User: The target is a cyclic nucleotide-binding domain-containing protein from unclassified Chloroflexota, possibly just one domain of it: MDNLAESLKQVPLLGALSTEQLQMLARLATIKNFGKGKKIIQQGEPGAGLFVILDGTVEVTVKPNPTASEIKITTLSQGDFFGEMALIDGFPRSATITALSETRVVELGRWVFLDAMRREPSIGVALVPILTRRIRELEQYRHQHQAEYTAS

The starting design is a 70-residue minibinder: QFLSKEEREALIEILYDKLEERLSSSSDEAVKAYVEEIARALARAVASSNSGEDSEVTTEILIKLLIMFI

Modelled complex:
Amino acid sequence: MDNLAESLKQVPLLGALSTEQLQMLARLATIKNFGKGKKIIQQGEPGAGLFVILDGTVEVTVKPNPTASEIKITTLSQGDFFGEMALIDGFPRSATITALSETRVVELGRWVFLDAMRREPSIGVALVPILTRRIRELEQYRHQHQAEYTAS
Amino acid sequence: QFLSKEEREALIEILYDKLEERLSSSSDEAVKAYVEEIARALARAVASSNSGEDSEVTTEILIKLLIMFI
Repeated sequence: MDNLAESLKQVPLLGALSTEQLQMLARLATIKNFGKGKKIIQQGEPGAGLFVILDGTVEVTVKPNPTASEIKITTLSQGDFFGEMALIDGFPRSATITALSETRVVELGRWVFLDAMRREPSIGVALVPILTRRIRELEQYRHQHQAEYTAS
Repeated sequence: QFLSKEEREALIEILYDKLEERLSSSSDEAVKAYVEEIARALARAVASSNSGEDSEVTTEILIKLLIMFI
């Protein structure tokens, strides 16, 4: 239980939540196992939740269009997460996630999260500043690695 | 994590499509504001790529944006 809440805390969207709020979400989350070669998420399927990797490695791939070859985008491993926008909007998955090894994940479902927000509205209130901060962090990362860009 | 120029352009198109879909479909103002901020970050990453600057940094930003939409 403590490990699940700590795993969820690593997701920036959830990072401002109190320990009690994270423990509530952790009680609603499920652990799933995927064998090597199994798809955890398939591109185009409805967004049903967020995942945090507890152990193992996965590959992120994307098909730009139905006739294109898959592009290998990156790999993710222990402590990484994906699919946080699915908690918010539930739109179709933008990539395929395939286990490269025996992989354990925590899944926090969208409906479970939305129900938790109805019961504890302070969760929803915390989302706005977190979302804004995520964007600022991406812009700061770009500035740090592309030398000093003054806005032009 | 190296993507070819063609793969990077494909990823950019996917991201724009996902952003447009959300902006046209969402009625929640907080979600729309968030998606608009992501769109600005994407546009800036694209502008950096077009100027011939560090493509590795641009690629990492594009990947981080994609992971948010997975």

How does it sit?

Advisor: All three of its helices touch the target. Helix 1 runs past the target's Val62, Pro64 and Phe91, helix 2 meets Met85 and Ile135, and helix 3 lies along Leu138 and Tyr141. The binder's last residue, Ile70, tucks among the target's Val60, Phe82, Ala95 and Ile97. Every structure and outcome here is computed, not measured.

User: Does S48L improve binding?

Advisor: No, predicted binding is neither better nor worse. The binder's Ser48, in helix 2, hydrogen-bonds to the target's Gln146, while leucine finds no lasting partner. That bond looks dispensable, and the start remains the incumbent.

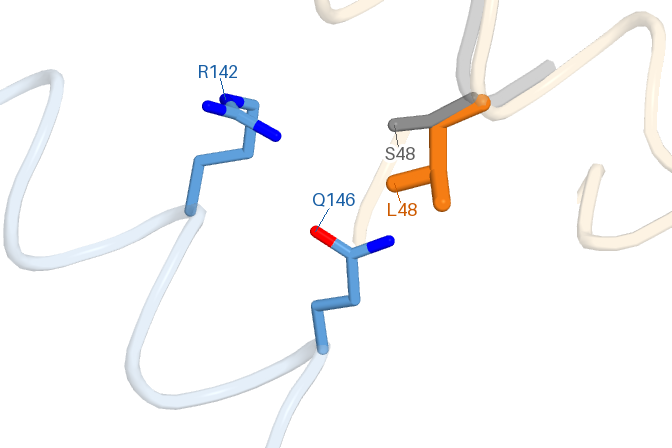
S48L near the target's Arg142 and Gln146, with the old side chain gray, the new one orange and target residues blue. Throughout, dashed lines are the polar contacts of just the one model drawn; the text follows the consensus of the predictions, so the two can differ.

User: What affinity change is expected for K18R?

Advisor: None to speak of, so the incumbent stays. Both long, positive side chains reach from helix 1 to the target's Ser94. The binder's Gln1 and Ser48 lose their contacts at no evident cost.

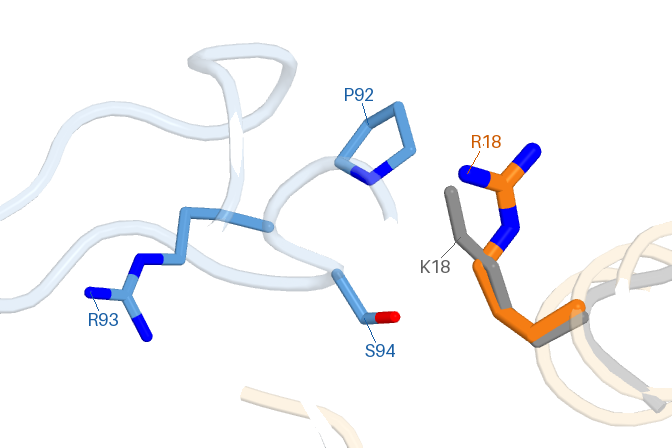
K18R beside the target's Pro92, Arg93 and Ser94.

User: Is I14K/E53D likely to reinforce the interaction?

Advisor: No, it is predicted to undermine it badly, and the mutant cannot be placed reliably. In the incumbent, Ile14 rests on the target's Val62 and Pro64, and the loop residue Glu53 hydrogen-bonds to the target's Tyr149. A charge on that nonpolar patch may be costly, but either mutation could be responsible.

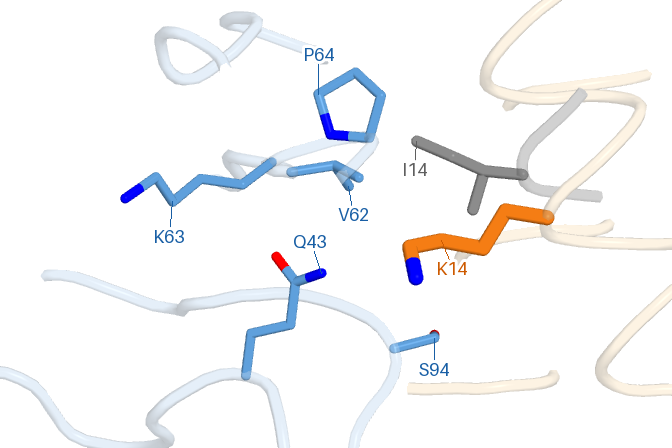
I14K with the target's Val62, Pro64 and Ser94.

User: Is complex formation favoured or disfavoured by I14V/I38V?

Advisor: Neither, in the prediction, and the incumbent stands. The binder's Val14 still meets the target's Val62 and Pro64, and Val38, in helix 2, still meets the target's Ile135. Slightly smaller hydrophobic residues seem adequate.

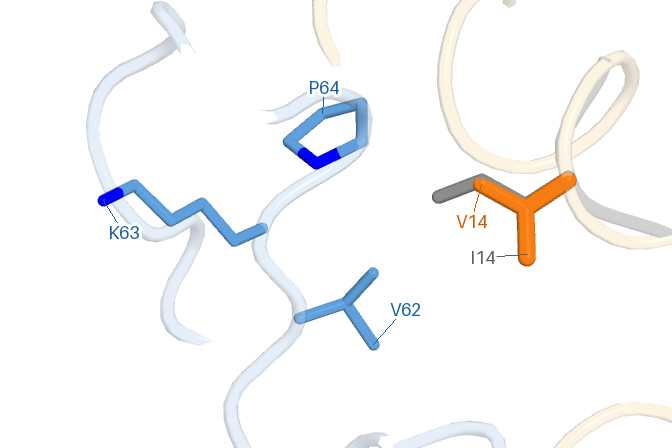
I14V with the target's Val62, Lys63 and Pro64.

User: Should R22I/I70H go into affinity maturation?

Advisor: No, predicted binding falls sharply, with no trustworthy pose. The mutations remove both helix 1's salt bridge from Arg22 to the target's Asp89 and the hydrophobic side chain of the binder's Ile70. Polar histidine may suit that greasy pocket poorly, though the effects cannot be separated.

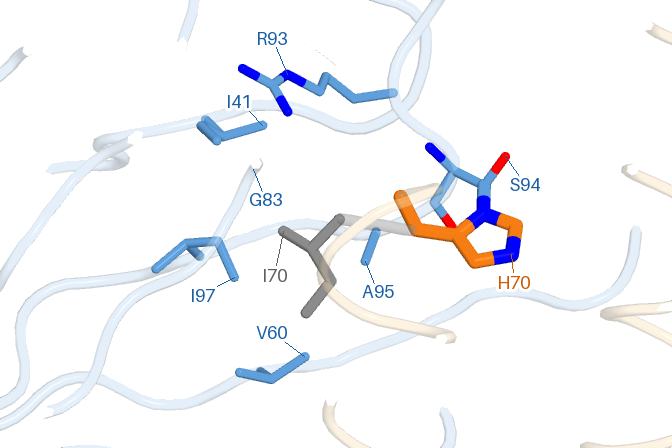
I70H among the target's Val60, Ala95 and Ile97.

User: Is Q1H/I14Y an improvement?

Advisor: Yes, a predicted improvement, and it becomes the incumbent. The binder's His1 hydrogen-bonds to the target's Thr74, as glutamine does. Tyr14 keeps isoleucine's packing and adds hydrogen bonds to the target's Gln43 and Ser94 backbone. The binder's Leu11 gains the target's Ile73, while Lys18 and Glu21 lose contact. Tyrosine's ring and hydroxyl offer a plausible explanation, but neither mutation appears alone.

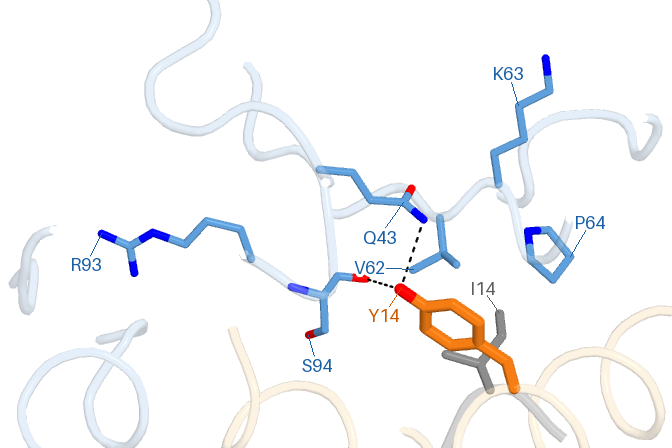
I14Y with the target's Gln43, Val62, Pro64 and Ser94.

User: How is E53N expected to change affinity?

Advisor: Hardly at all, so it is left out. In the incumbent, Glu53 only grazes the target's Gln146, and asparagine holds no steady contact. This loop position seems to contribute little.

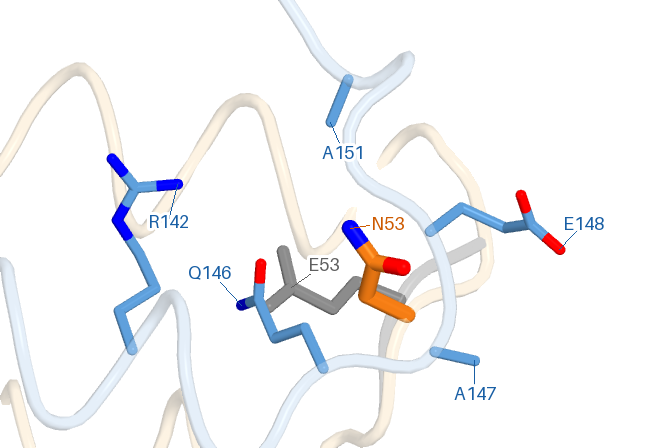
E53N near the target's Arg142 and Gln146.

User: Would V35Y reinforce the interaction?

Advisor: Yes, reinforcement is predicted, making this the incumbent. Val35, in the binder's helix 2, has no steady hold on the target, whereas tyrosine lies against the target's Met85 and hydrogen-bonds to Asp89. Its extra reach apparently serves both a hydrophobic and an acidic neighbour. Meanwhile, the binder's Arg22 trades its salt bridge for a hydrogen bond to the target's Pro92 backbone.

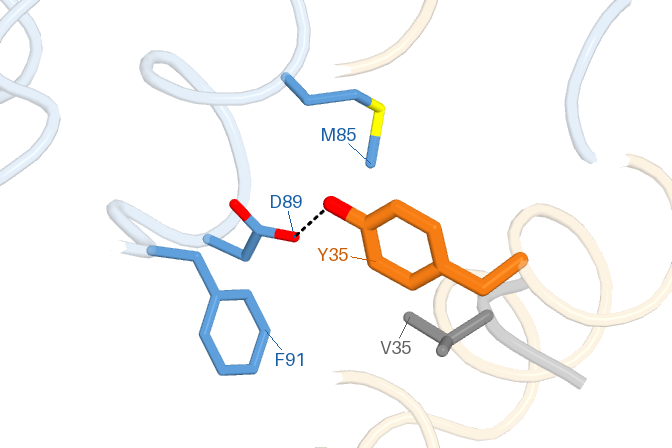
V35Y with the target's Met85, Asp89 and Phe91.

User: Does L11W/Y35N favour or disfavour the complex?

Advisor: It is predicted to disfavour it strongly, and no dependable pose emerges. Tryptophan may crowd the spot where the binder's Leu11 meets the target's Ile73, and asparagine lacks Tyr35's ring and reach. Either could matter, and neither is kept.

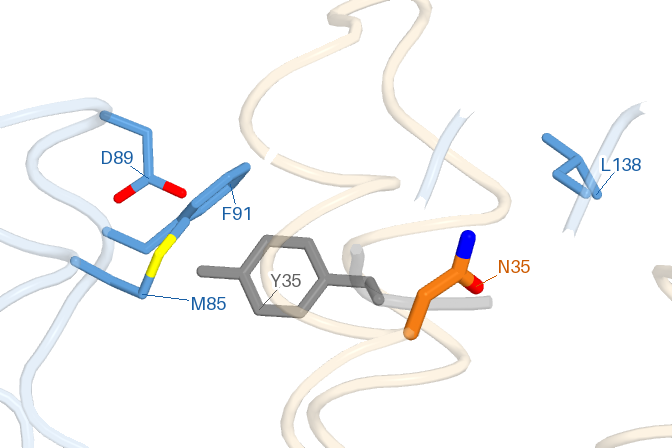
Y35N laid onto the incumbent's pose, with the target's Met85, Asp89 and Phe91.

User: Does R22Y belong in affinity maturation?

Advisor: It is optional, as predicted binding is unaffected, and the incumbent keeps arginine. Tyrosine likewise leans on the target's Phe91 and hydrogen-bonds to the Pro92 backbone, so a positive charge seems unnecessary here.

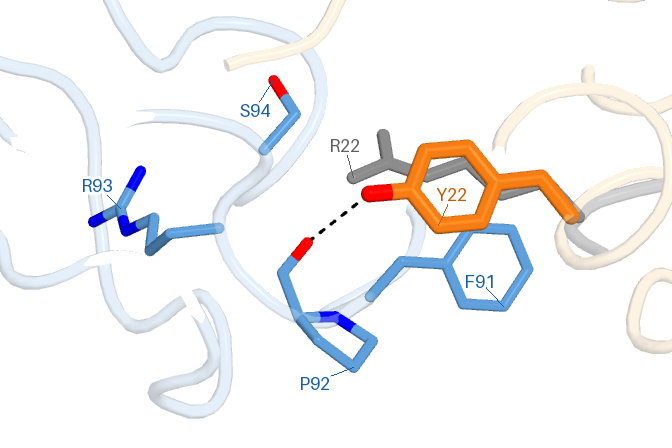
R22Y with the target's Phe91 and Pro92, the old binder laid onto the new pose.

User: Does A10F/Y35F bind better?

Advisor: No, the prediction is a regression. The binder's Phe10, in helix 1, adds the target's Val62 and Ile71 to alanine's Pro64 contact, but its neighbours Leu11 and Tyr14 lose some packing. Phe35 keeps the target's Met85 but has no hydroxyl for Asp89. Crowding or the missing bond could be the cause.

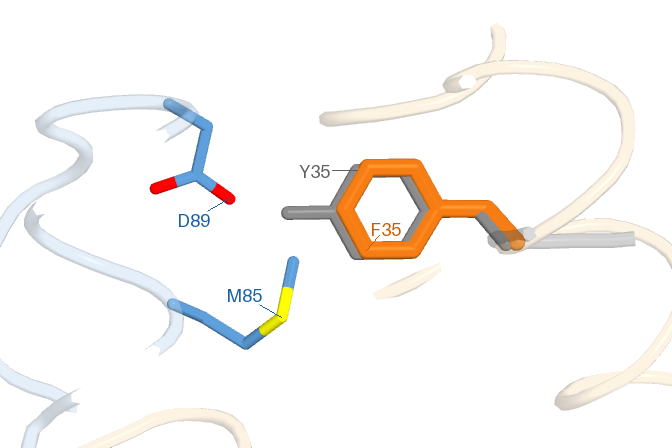
Y35F with the target's Met85 and Asp89, the old binder laid onto the new pose.

User: What is the expected affinity change for Y35D?

Advisor: A decrease. Aspartate loses tyrosine's hold on the target's Met85 and Asp89, and its charge would suit neither. The binder's Arg22 regains its salt bridge, apparently without compensating. This lone mutation supports keeping Tyr35.

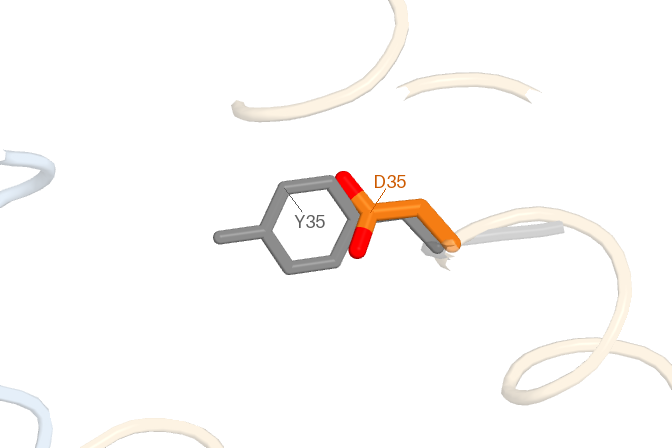
Y35D, the old binder laid onto the new pose, with no target residue close enough to draw.

User: Is I67N/M68R likely to strengthen the interaction?

Advisor: No, it is predicted to weaken it. In the incumbent's helix 3, Ile67 brushes the target's Thr74, Leu76 and Phe81, and Met68 rests against Arg134. Both replacements make only glancing contact. Asparagine gives up hydrophobic surface and arginine may be repelled by the target's Arg134, but their shares are unknown.

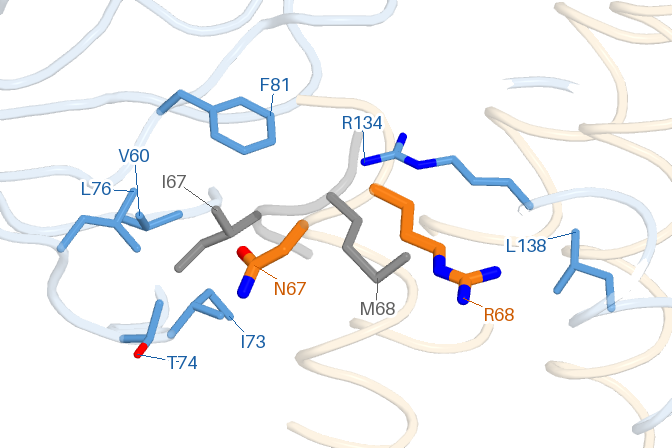
I67N/M68R with the target's Thr74, Phe81, Arg134 and Leu138.

User: Is complex formation favoured by R22W?

Advisor: No, it is disfavoured in the prediction. Tryptophan still touches the target's Phe91 but misses the Pro92 backbone bond that arginine and tyrosine both make. Its bulky ring may be unable to position a donor there.

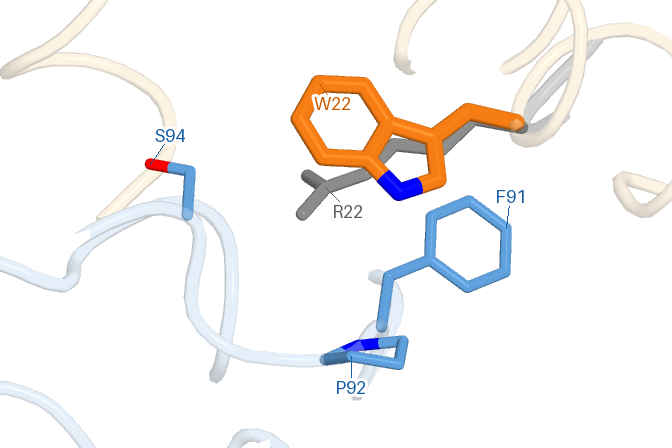
R22W with the target's Phe91 and Pro92, the old binder laid onto the new pose.

User: Should F69L go into affinity maturation?

Advisor: Yes, it is predicted to boost binding and becomes the incumbent. At the end of helix 3, leucine gives up phenylalanine's packing on the target's Ser94 but keeps the backbone hydrogen bond. The binder's Ile70 regains contact with the target's Phe82, and its backbone bonds to Arg93 and Ser94. A moderately smaller neighbour may let the terminus seat better.

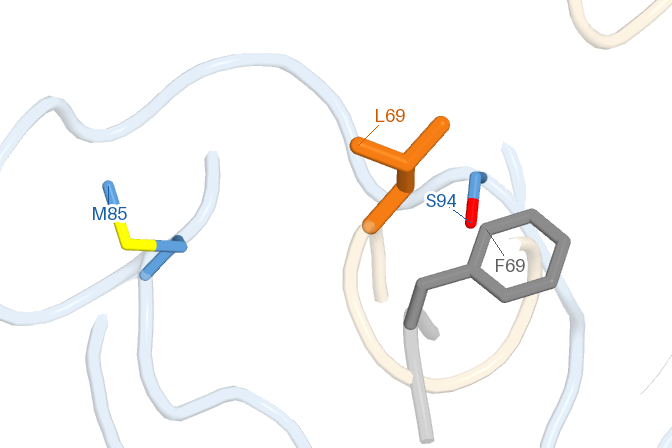
F69L with the target's Met85 and Ser94.

User: Does I38Q/V57E represent an improvement?

Advisor: No, a predicted regression. The binder's Ile38 skims the target's Ile135, and Val57, in helix 3, rests on the target's His145. Neither polar replacement holds a contact, and the binder's Tyr34 and Glu37 also leave Ile135. Lost hydrophobic packing is a plausible cause, at either site or both.

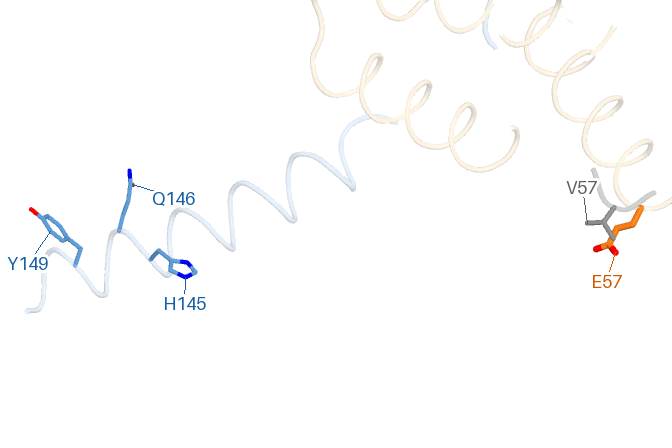
V57E near the target's His145, Gln146 and Tyr149.

User: What affinity change is expected from S48L in this incumbent?

Advisor: Again, essentially none, so serine stays. Leucine drops the hydrogen bond to the target's Gln146, which now looks expendable in two backgrounds.

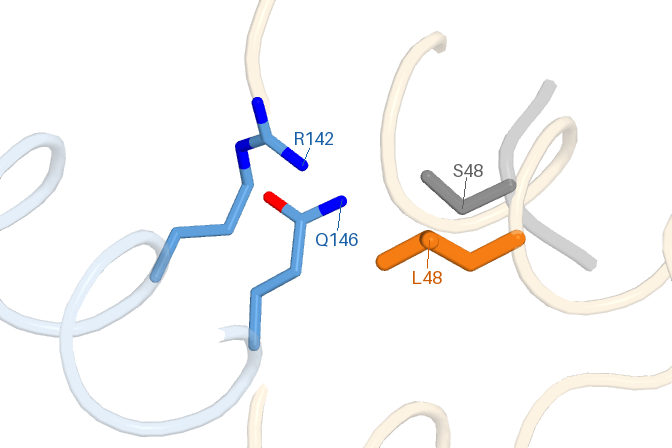
S48L with the target's Arg142 and Gln146.

User: Is V31A/L69A likely to reinforce the interaction?

Advisor: No, it is predicted to undermine it. The binder's position 31, in helix 2, grazes the target's Met85, Ile88 and Asp89 either way, and Ala69 keeps the backbone bond. However, the binder's Leu66 loses the target's Val62, and Ile70 loses Phe82. Alanine may be too small to support the terminus, though V31A could also contribute.

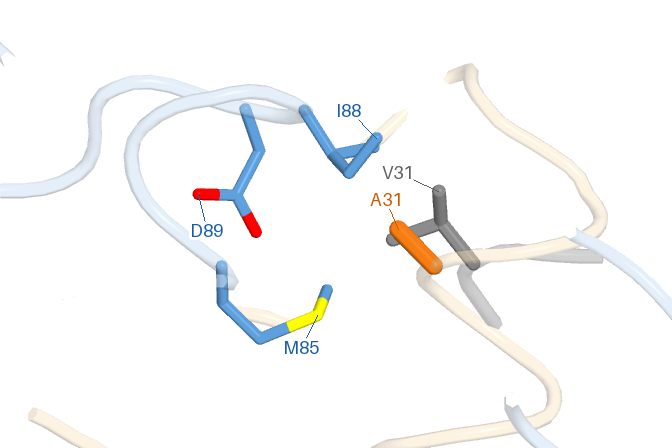
V31A with the target's Met85, Ile88 and Asp89.

User: Which design is best overall?

Advisor: The Q1H/I14Y/V35Y/F69L mutant, whose interface is confidently modelled and whose predicted binding far exceeds the start's: HFLSKEEREALIEYLYDKLEERLSSSSDEAVKAYYEEIARALARAVASSNSGEDSEVTTEILIKLLIMLI

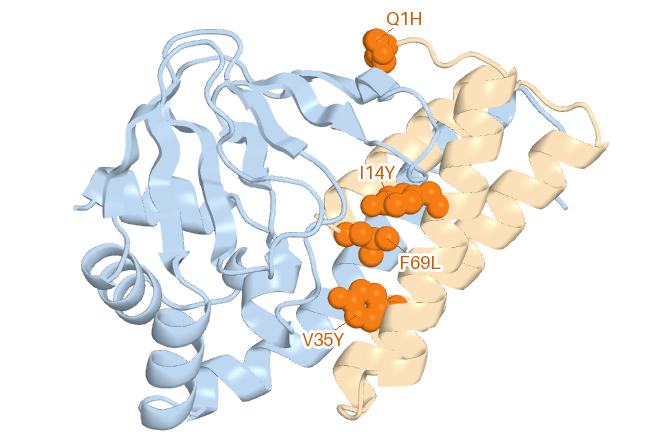
The final complex, with the target pale blue, the binder pale orange and side chains that differ from the start as orange spheres.

User: What does this target want from a binder?

Advisor: The predictions favour side chains that combine packing with a hydrogen bond. The binder's Tyr35, the best-supported case, spans the target's Met85 and Asp89. Tyr14 similarly covers the target's Val62 and Pro64 while reaching Gln43 and Ser94. At binder position 22, arginine or tyrosine pairs the target's Phe91 with the Pro92 backbone.

They also favour leucine at binder position 69, beside an Ile70 that nestles against the target's Phe82 and Ala95, its backbone bonding to Arg93 and Ser94. Binder positions 18, 48 and 53 tolerate the single changes tried.

The clearest things to avoid are aspartate at binder position 35 and tryptophan at 22. Less certainly, because they come from paired mutations, the predictions discourage charged or polar replacements at 14, 38, 57, 67, 68 and 70, large rings at 10 and 11, and alanine at 31 and 69.